Scientist: The starting design is a nanobody against a dinitrogenase iron-molybdenum cofactor biosynthesis domain-containing protein from the TACK group archaea.

The target is MGVTVRVAIPTKVPGGLRGEVDEVFSRAPVFTIVDMNDDEPGKVTIIENAAASFSHGAGPVSVKILSDNHVELLLAPEIGVGTSTLLEELGIRYVKVEEGAKVSKLLRELK

The nanobody is QVQLQESGGGLVQAGGSLRLSCKASGITVSTSSMTWYRQAPGKERELVALIFATGLTTTVDSVKGRFTISRDNVQNTVYLEMNNLKPEDTAVYYCNAKPYGETELYWGQGTQVTVSS

Folding the sequences together gives this model.
């Protein structure tokens, strides 16, 4: 039985492995969630980000969505200090990536 | 009872190399998400490199190609191999552990790395 690493990427619609990183983590329409089997993508799930339309509080709600989905690694553009502090407290690792990058390309860079 | 003890820091010339070690007790590195963070004076703490329980690793762009994270499961130790060091790498380096399936995080006390020009 292998353990996977669950990676989340805020993506433009429709998302998935061929999708692109959205401009803003907490406002992205979807999260593409990928279970990495070693260095290969496995199961891919696309979930809606309910926080995307909030007038405020989108950061904490987006982080809760990741936590509820057992995300271990977030690949996203620059995030605010408050958001990064929440991720750190929950043990969700965050690595900055460029907006517009292809999800599949980013995942190939994990080794 | 969990302890993370960093070592290997010090003063080094630009272009030089250091290897940091994080020896763990009370947790098992091979079943934890292990991360190196650093904090320079007046700056926020930032993630530098991580290794998951599966062995999957990644590093941030600013150190990519220069820093390598690894572990020795027998010695229960995580390493950060730092090559081609630059003055901007000067910081206190911290080891962090998140055991798989747990919500608690553990921090070491940090080790100072100073890179002179």
């Amino acid at each position: 039985m292998g353990v996977t690493v669950r990676v989340a990427i805020p993506t433009k619609v429709p998302g998935g492995l061929r999708g692109e990183v959205d401009e803003v983590f907490s406002r992205a329409p979807v999260f593409t969630i990928v279970d990495m089997n070693d260095d290969e993508p496995g199961k891919v799930t696309i979930i809606e980000n309910a926080a995307a339309s909030f007038s405020h509080g989108a950061g904490p709600v987006s982080v809760k969505i990741l936590s509820d989905n057992h995300v271990e690694l977030l690949l996203a553009p620059e995030i605010g200090v408050g958001t990064s502090t929440l991720l750190e407290e929950l043990g969700i690792r965050y690595v900055k990536v460029e907006e517009g990058a292809k999800v599949s390309k980013l995942l190939r860079e994990l080794k | 009872q969990v302890q993370l003890q960093e070592s290997g820091g010090g003063l080094v010339q630009a272009g030089g190399s250091l290897r940091l070690s994080c020896k763990a007790s009370g947790i098992t590195v091979s079943t934890s998400s292990m991360t190196w963070y650093r904090q320079a004076p007046g700056k926020e703490r930032e993630l530098v490199a991580l290794i998951f329980a599966t062995g999957l690793t990644t590093t941030v762009d600013s150190v990519k190609g220069r820093f390598t994270i690894s572990r020795d499961n027998v010695q229960n130790t995580v390493y950060l191999e730092m090559n081609n060091l630059k003055p901007e790498d000067t910081a206190v380096y911290y080891c962090n552990a998140k055991p798989y399936g747990e919500t608690e995080l553990y921090w070491g006390q940090g080790t100072q790395v100073t890179v002179s020009s």

How does it sit?

Colleague: Every structure here is modelled, and each effect on binding comes from computation rather than experiment. Numbering is sequential along each chain, not by an antibody scheme. The binder's S33, T35, Y37 and N96 hydrogen-bond to R93, on a target strand. In CDR2, F52, T54 and L56 cover a largely nonpolar patch including target V3, V5, L73 and L110. Framework R45 forms a salt bridge with E88 on a target helix, while CDR3 rests against target E89 and G91.

Scientist: Is this binder improved by T35→K, in CDR1?

Colleague: It appears not; predicted binding falls sharply. T35 hydrogen-bonds to target R93, and the mutant finds no reliable pose. Lysine probably crowds that arginine and repels its positive charge.

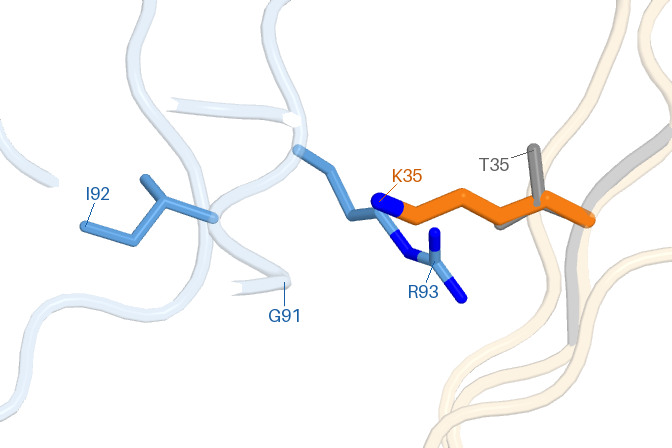
T35→K overlaid on the parent pose near target G91, I92 and R93, with the old side chain gray, the new orange and target residues blue. Here and below, any dashes link polar atoms that lie close in one sampled model; only those that persist from model to model count as bonds in the text.

Scientist: With F52→L, in CDR2, would it hold on more firmly?

Colleague: Yes, more firmly in the model, so this becomes the parent sequence. Phenylalanine touches target V5, E72, L73 and R93; leucine keeps only V5 and L73. The pose shifts, bringing binder L47, L50 and T54 against target V95, L73 and N37, respectively. That repacking may account for the gain.

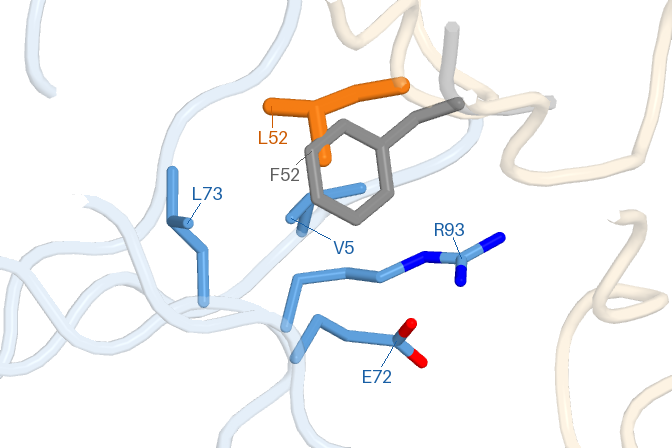
F52→L with target V5, E72, L73 and R93.

Scientist: I only have budget for mutants that improve binding. Does G55→Y qualify?

Colleague: It doesn't; computed binding drops steeply. This CDR2 glycine only grazes target K111, yet tyrosine leaves no dependable pose. The loop may need glycine's flexibility or lack room for a ring.

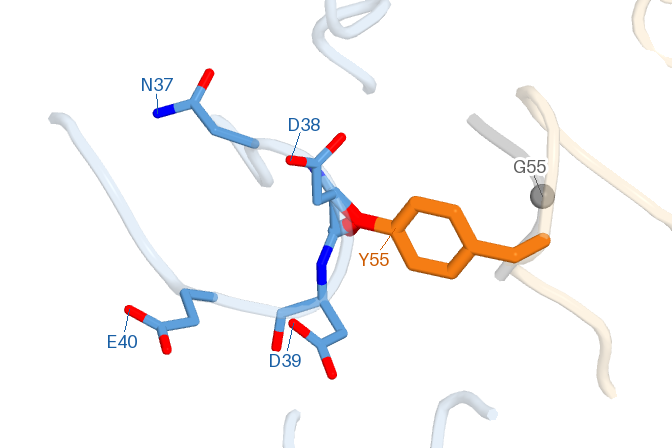
G55→Y near target N37, D38, D39 and E40.

Scientist: Do A53→D, G55→Y and N96→D together improve it?

Colleague: It appears not; predicted binding is far worse, with no settled pose. In the parent, CDR2's A53 brushes target V3 and V5, and CDR3's N96 hydrogen-bonds to target R93. Aspartate might suit an arginine, but G55→Y is damaging alone, so neither aspartate can be judged.

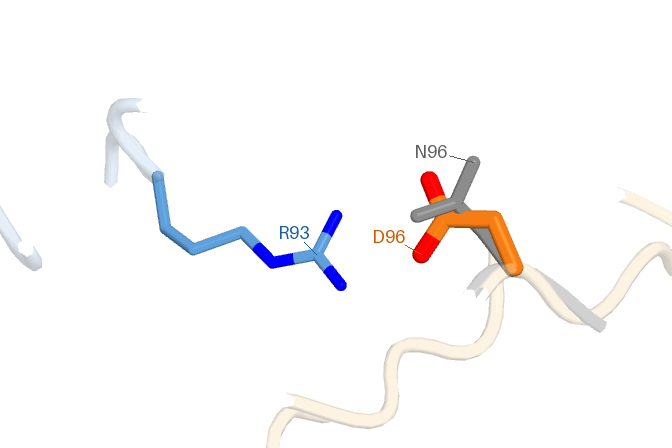
N96→D overlaid on the parent pose beside target R93.

Scientist: Would K98→E, in CDR3, give a firmer hold?

Colleague: No, a much weaker one is expected. In this parent, K98 forms a salt bridge with target E72 and lies against G91. Reversing the charge presumably turns attraction into repulsion, and no convincing pose emerges.

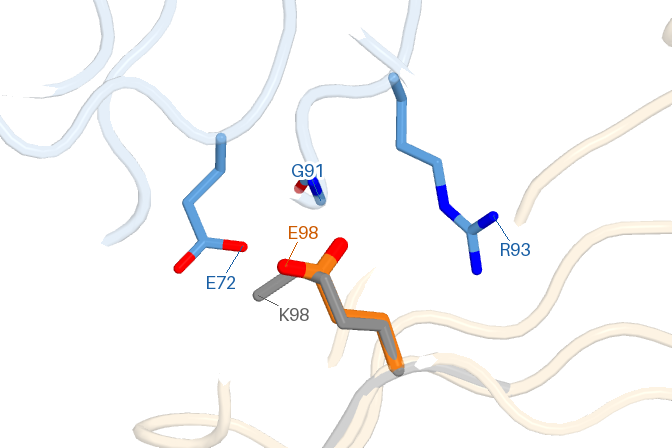
K98→E overlaid on the parent pose near target E72, G91 and R93.

Scientist: Does T58→P, in CDR2, qualify for my budget?

Colleague: It qualifies; predicted binding goes up, and we carry it forward. Both residues touch target L110. Binder Y37, E44 and L50 pick up target E88, V81 and V95, respectively, while the contacts gained with F52→L disappear. That exchange doesn't clearly explain the improvement.

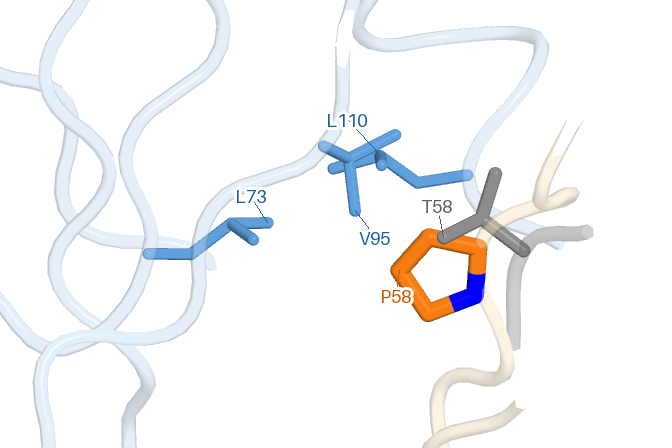
T58→P with target L73, V95 and L110.

Scientist: Is the binder improved by T54→Y?

Colleague: It appears not; modelled binding worsens greatly. This CDR2 threonine nestles against target V3, T4 and V5. A large ring probably cannot fit there, and the mutant has no trustworthy pose.

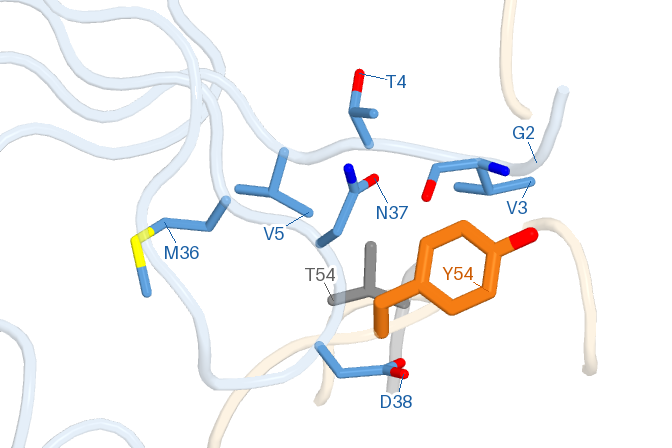
T54→Y overlaid on the parent pose near target V3, T4, V5 and N37.

Scientist: Would T54→A, Y100→G and L105→R make it hold more firmly?

Colleague: No, far less firmly by prediction, and its placement is uncertain. Besides T54's contacts, the parent has CDR3's Y100 on target V3 and L105 on target E89 and G91. Shrinking two side chains and charging another could cost packing, but the effects can't be separated.

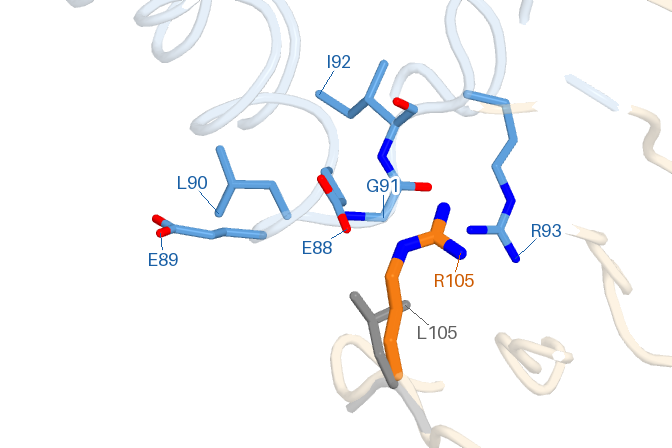
L105→R overlaid on the parent pose near target E88, E89, G91 and R93.

Scientist: Is L56→G with N96→T worth paying for?

Colleague: It isn't; computed binding plunges, leaving no reliable pose. Binder L56 lies against target D38, D39, L110 and K111, and glycine has no side chain to offer them. The shorter threonine may also miss N96's bond to target R93. Either could be responsible.

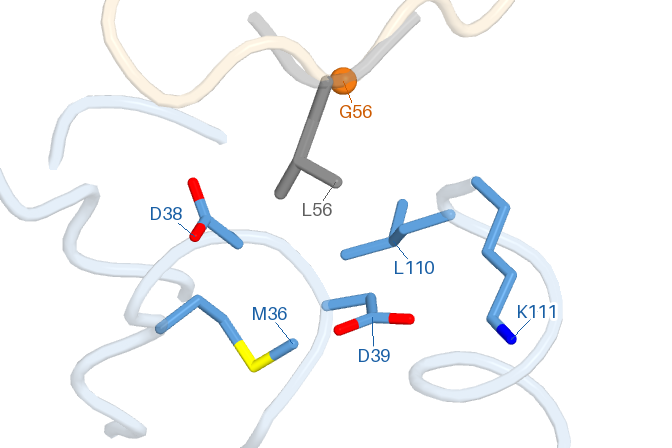
L56→G overlaid on the parent pose near target D38, D39, L110 and K111.

Scientist: Do S33→M, N96→Q and L105→P improve it?

Colleague: It appears not; predicted binding worsens. The parent's S33, in CDR1, and N96 both bond to target R93. The mutant sits differently: M33 touches target K64 and L86, Q96 hydrogen-bonds to that same lysine, and P105 has no consistent partner. Losing the arginine bonds may let it move.

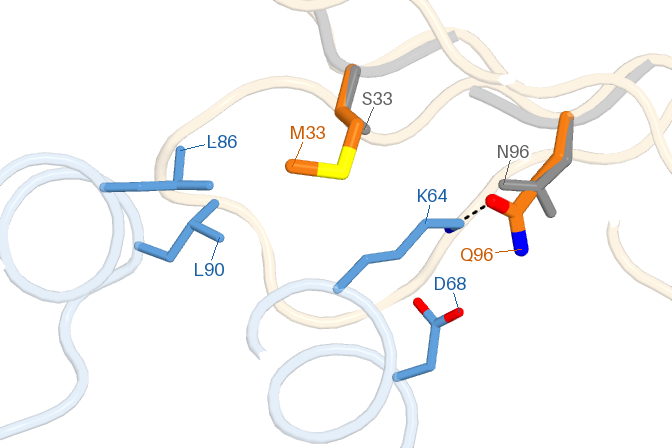
S33→M and N96→Q near target K64, D68, L86 and L90, with the parent binder overlaid on the new pose.

Scientist: With A53→I, L56→A and T57→D, would it grip more firmly?

Colleague: No, the modelled grip is much weaker, with no clear pose. In the parent, A53 and T57 make only glancing contact, T57 with target K111. Trimming the well-packed L56 is a plausible cause, though three CDR2 residues change at once.

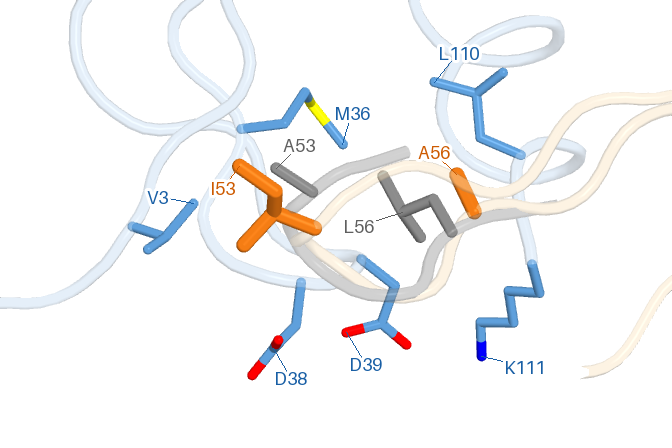
L56→A and A53→I overlaid on the parent pose near target V3, D38, L110 and K111.

Scientist: Does the set S33→A, L52→F and T54→V qualify?

Colleague: It doesn't; expected binding goes far down. The binder relocates. A33 lacks serine's hydroxyl and loses the bonds to target R93. F52 leaves target V5 for P60, L86, E89 and L90, and V54 leaves the V3 stretch to bond through its backbone to target E89. No single swap can be blamed.

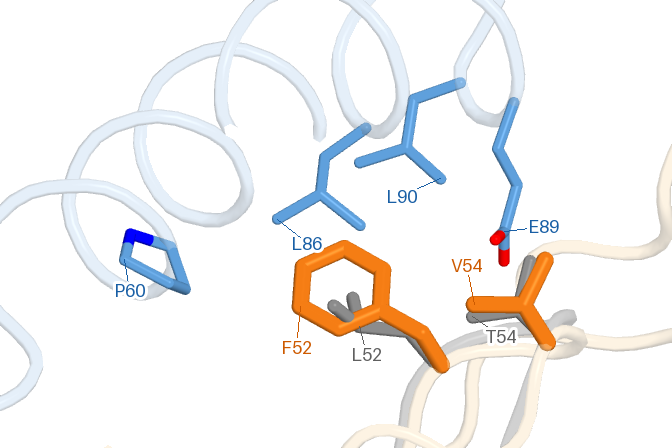
L52→F and T54→V near target P60, L86, E89 and L90, with the parent binder overlaid on the new pose.

Scientist: Is it improved by L50→V, T57→R and Y100→H?

Colleague: It appears so; predicted binding rises, and all three enter the parent sequence. H100 keeps tyrosine's contact with target V3 and adds a hydrogen bond to E72. In CDR2, V50 keeps target R93 but loses V95, and R57 still just skims target K111. Binder T35 and L47 now pack against R93, and L52 against target L73. The new bond and packing may help, but the credit is shared.

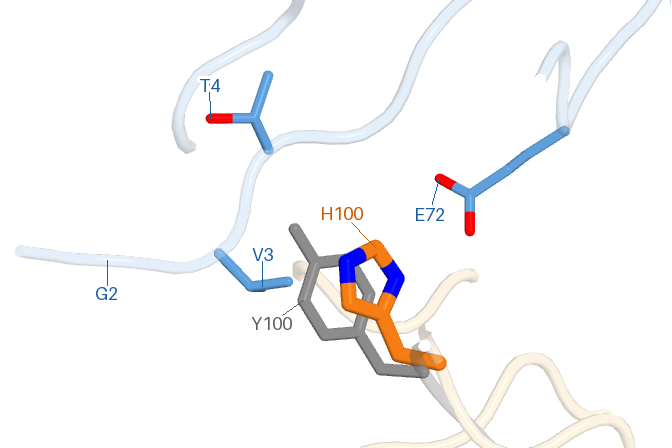
Y100→H with target G2, V3, T4 and E72.

Scientist: Would T35→Y, G55→Y and L56→Y tighten its hold?

Colleague: No, it loosens greatly in the model, and no pose is convincing. Tyrosines replace T35 at target R93 and L56 against target M36, D38, D39, L110 and K111. Crowding seems likely, though G55→Y might suffice by itself.

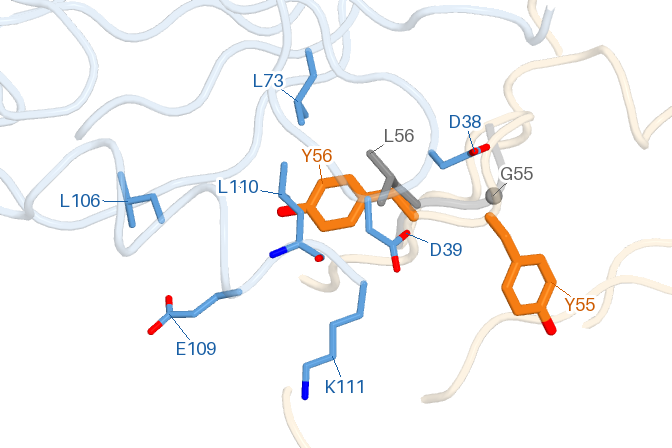
L56→Y and G55→Y overlaid on the parent pose near target D38, D39, L110 and K111.

Scientist: Should my budget cover P58→S?

Colleague: No; predicted binding is about flat, so proline stays. It packs against target L73, V95 and L110, whereas serine only brushes the last two, and binder T54 loses target T4. A new backbone hydrogen bond between binder R57 and target L110 may compensate.

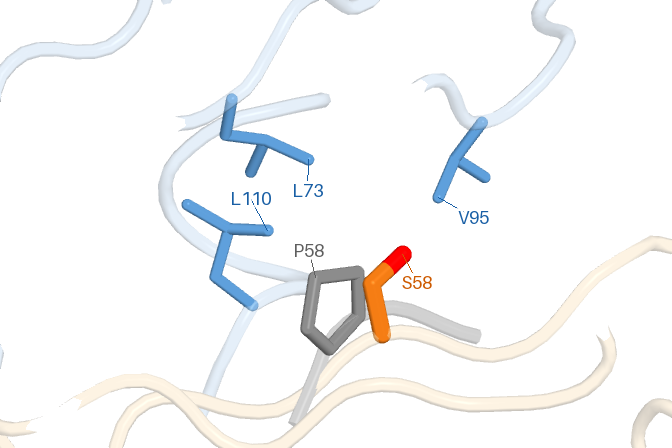
P58→S with target L73, V95 and L110.

Scientist: Does L56→I improve the binder?

Colleague: It appears not; computed binding hardly changes, and leucine stays. Isoleucine keeps target M36, L110 and K111 but loses D38 and D39, suggesting that a similar hydrophobic side chain serves without touching the aspartates.

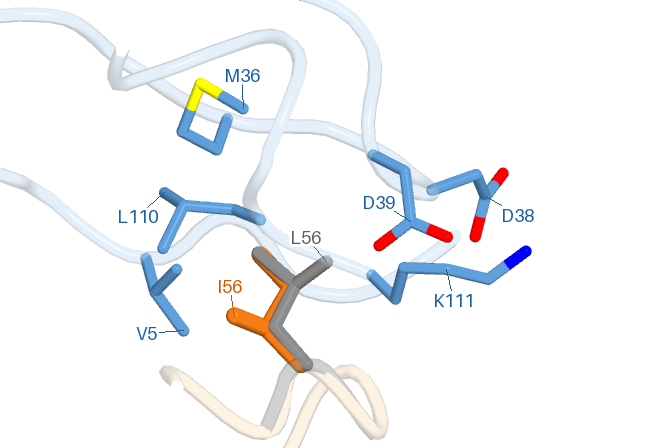
L56→I with target V5, M36, D38, D39, L110 and K111.

Scientist: With P58→I, would it hold more firmly?

Colleague: No, much less firmly by prediction. Isoleucine touches target L73, V95 and L110 just as proline does. However, binder T35 loses its packing on target R93, and L56 loses target M36 and D39. The extra bulk may displace neighbouring residues, though the contacts hardly explain so large a drop.

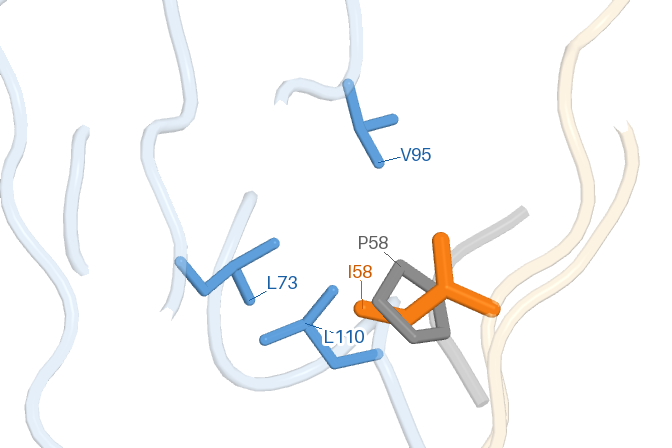
P58→I with target L73, V95 and L110.

Scientist: Does K98→Y qualify?

Colleague: It doesn't; modelled binding falls a long way. Tyrosine retains the contact with target G91 but loses the hydrogen bond that lysine now makes to the backbone of target L90. Together with K98→E, this suggests the site prefers a flexible, positive hydrogen-bond donor.

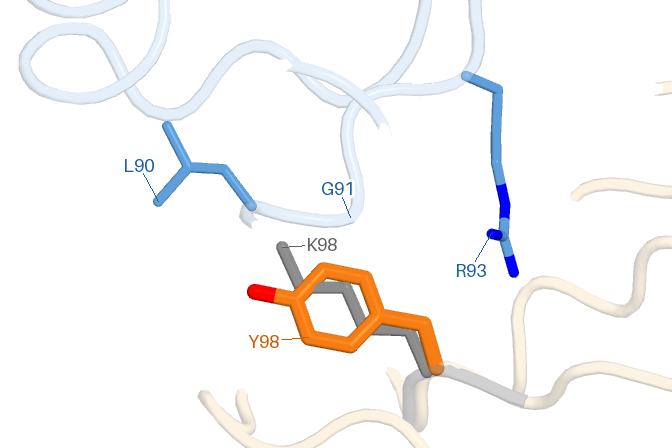
K98→Y with target L90, G91 and R93.

Scientist: Is the binder improved by L52→F with A53→V?

Colleague: It appears so; predicted binding improves, and both are kept. Phenylalanine adds target E72 and R93 to leucine's V5 and L73, while V53 only grazes target V3. Binder Y37 gains a hydrogen bond to R93, and L56 trades target M36 for V5, though T35 and V50 stop packing on R93. Leucine is preferred in the starting design, so the choice at 52 probably depends on its neighbours, unless V53 supplies the gain.

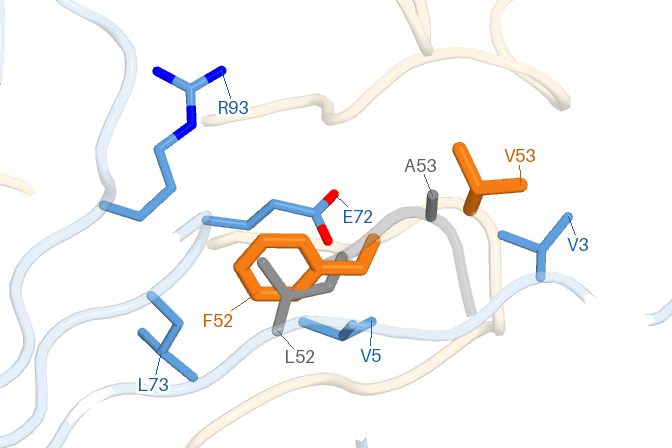
L52→F and A53→V with target V3, V5, E72, L73 and R93.

Scientist: Which design comes out best overall?

Colleague: That last mutant, predicted to bind far better than the start, with a confidently modelled interface. It carries L50→V, A53→V, T57→R, T58→P and Y100→H, with F52 restored.

Its sequence is QVQLQESGGGLVQAGGSLRLSCKASGITVSTSSMTWYRQAPGKERELVAVIFVTGLRPTVDSVKGRFTISRDNVQNTVYLEMNNLKPEDTAVYYCNAKPHGETELYWGQGTQVTVSS

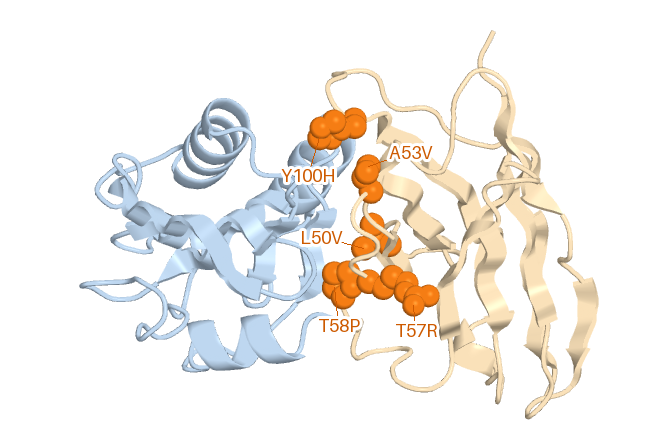
The whole final complex, with the target pale blue, the binder pale orange and side chains that differ from the start as orange spheres.

Scientist: So what does this target want from a binder?

Colleague: The predictions favor surrounding target R93 with neutral hydrogen-bonding side chains: S33, T35, Y37 and N96. Across the target's V3, V5, L73 and L110 patch, they favor phenylalanine or leucine at binder position 52, a compact threonine at 54, leucine or isoleucine at 56, and proline at 58, where serine does about as well. They also favor keeping G55, and K98 beside target L90 and G91. Binder R45, Y37 and W107 meet target E88 in the final model, though none is varied here.

The swaps to avoid, by prediction, are lysine at 35, tyrosine at 54 or 55, isoleucine at 58, and glutamate or tyrosine at 98. Shrinking L56 or replacing S33 or N96 also looks risky, but that evidence comes only from combined swaps.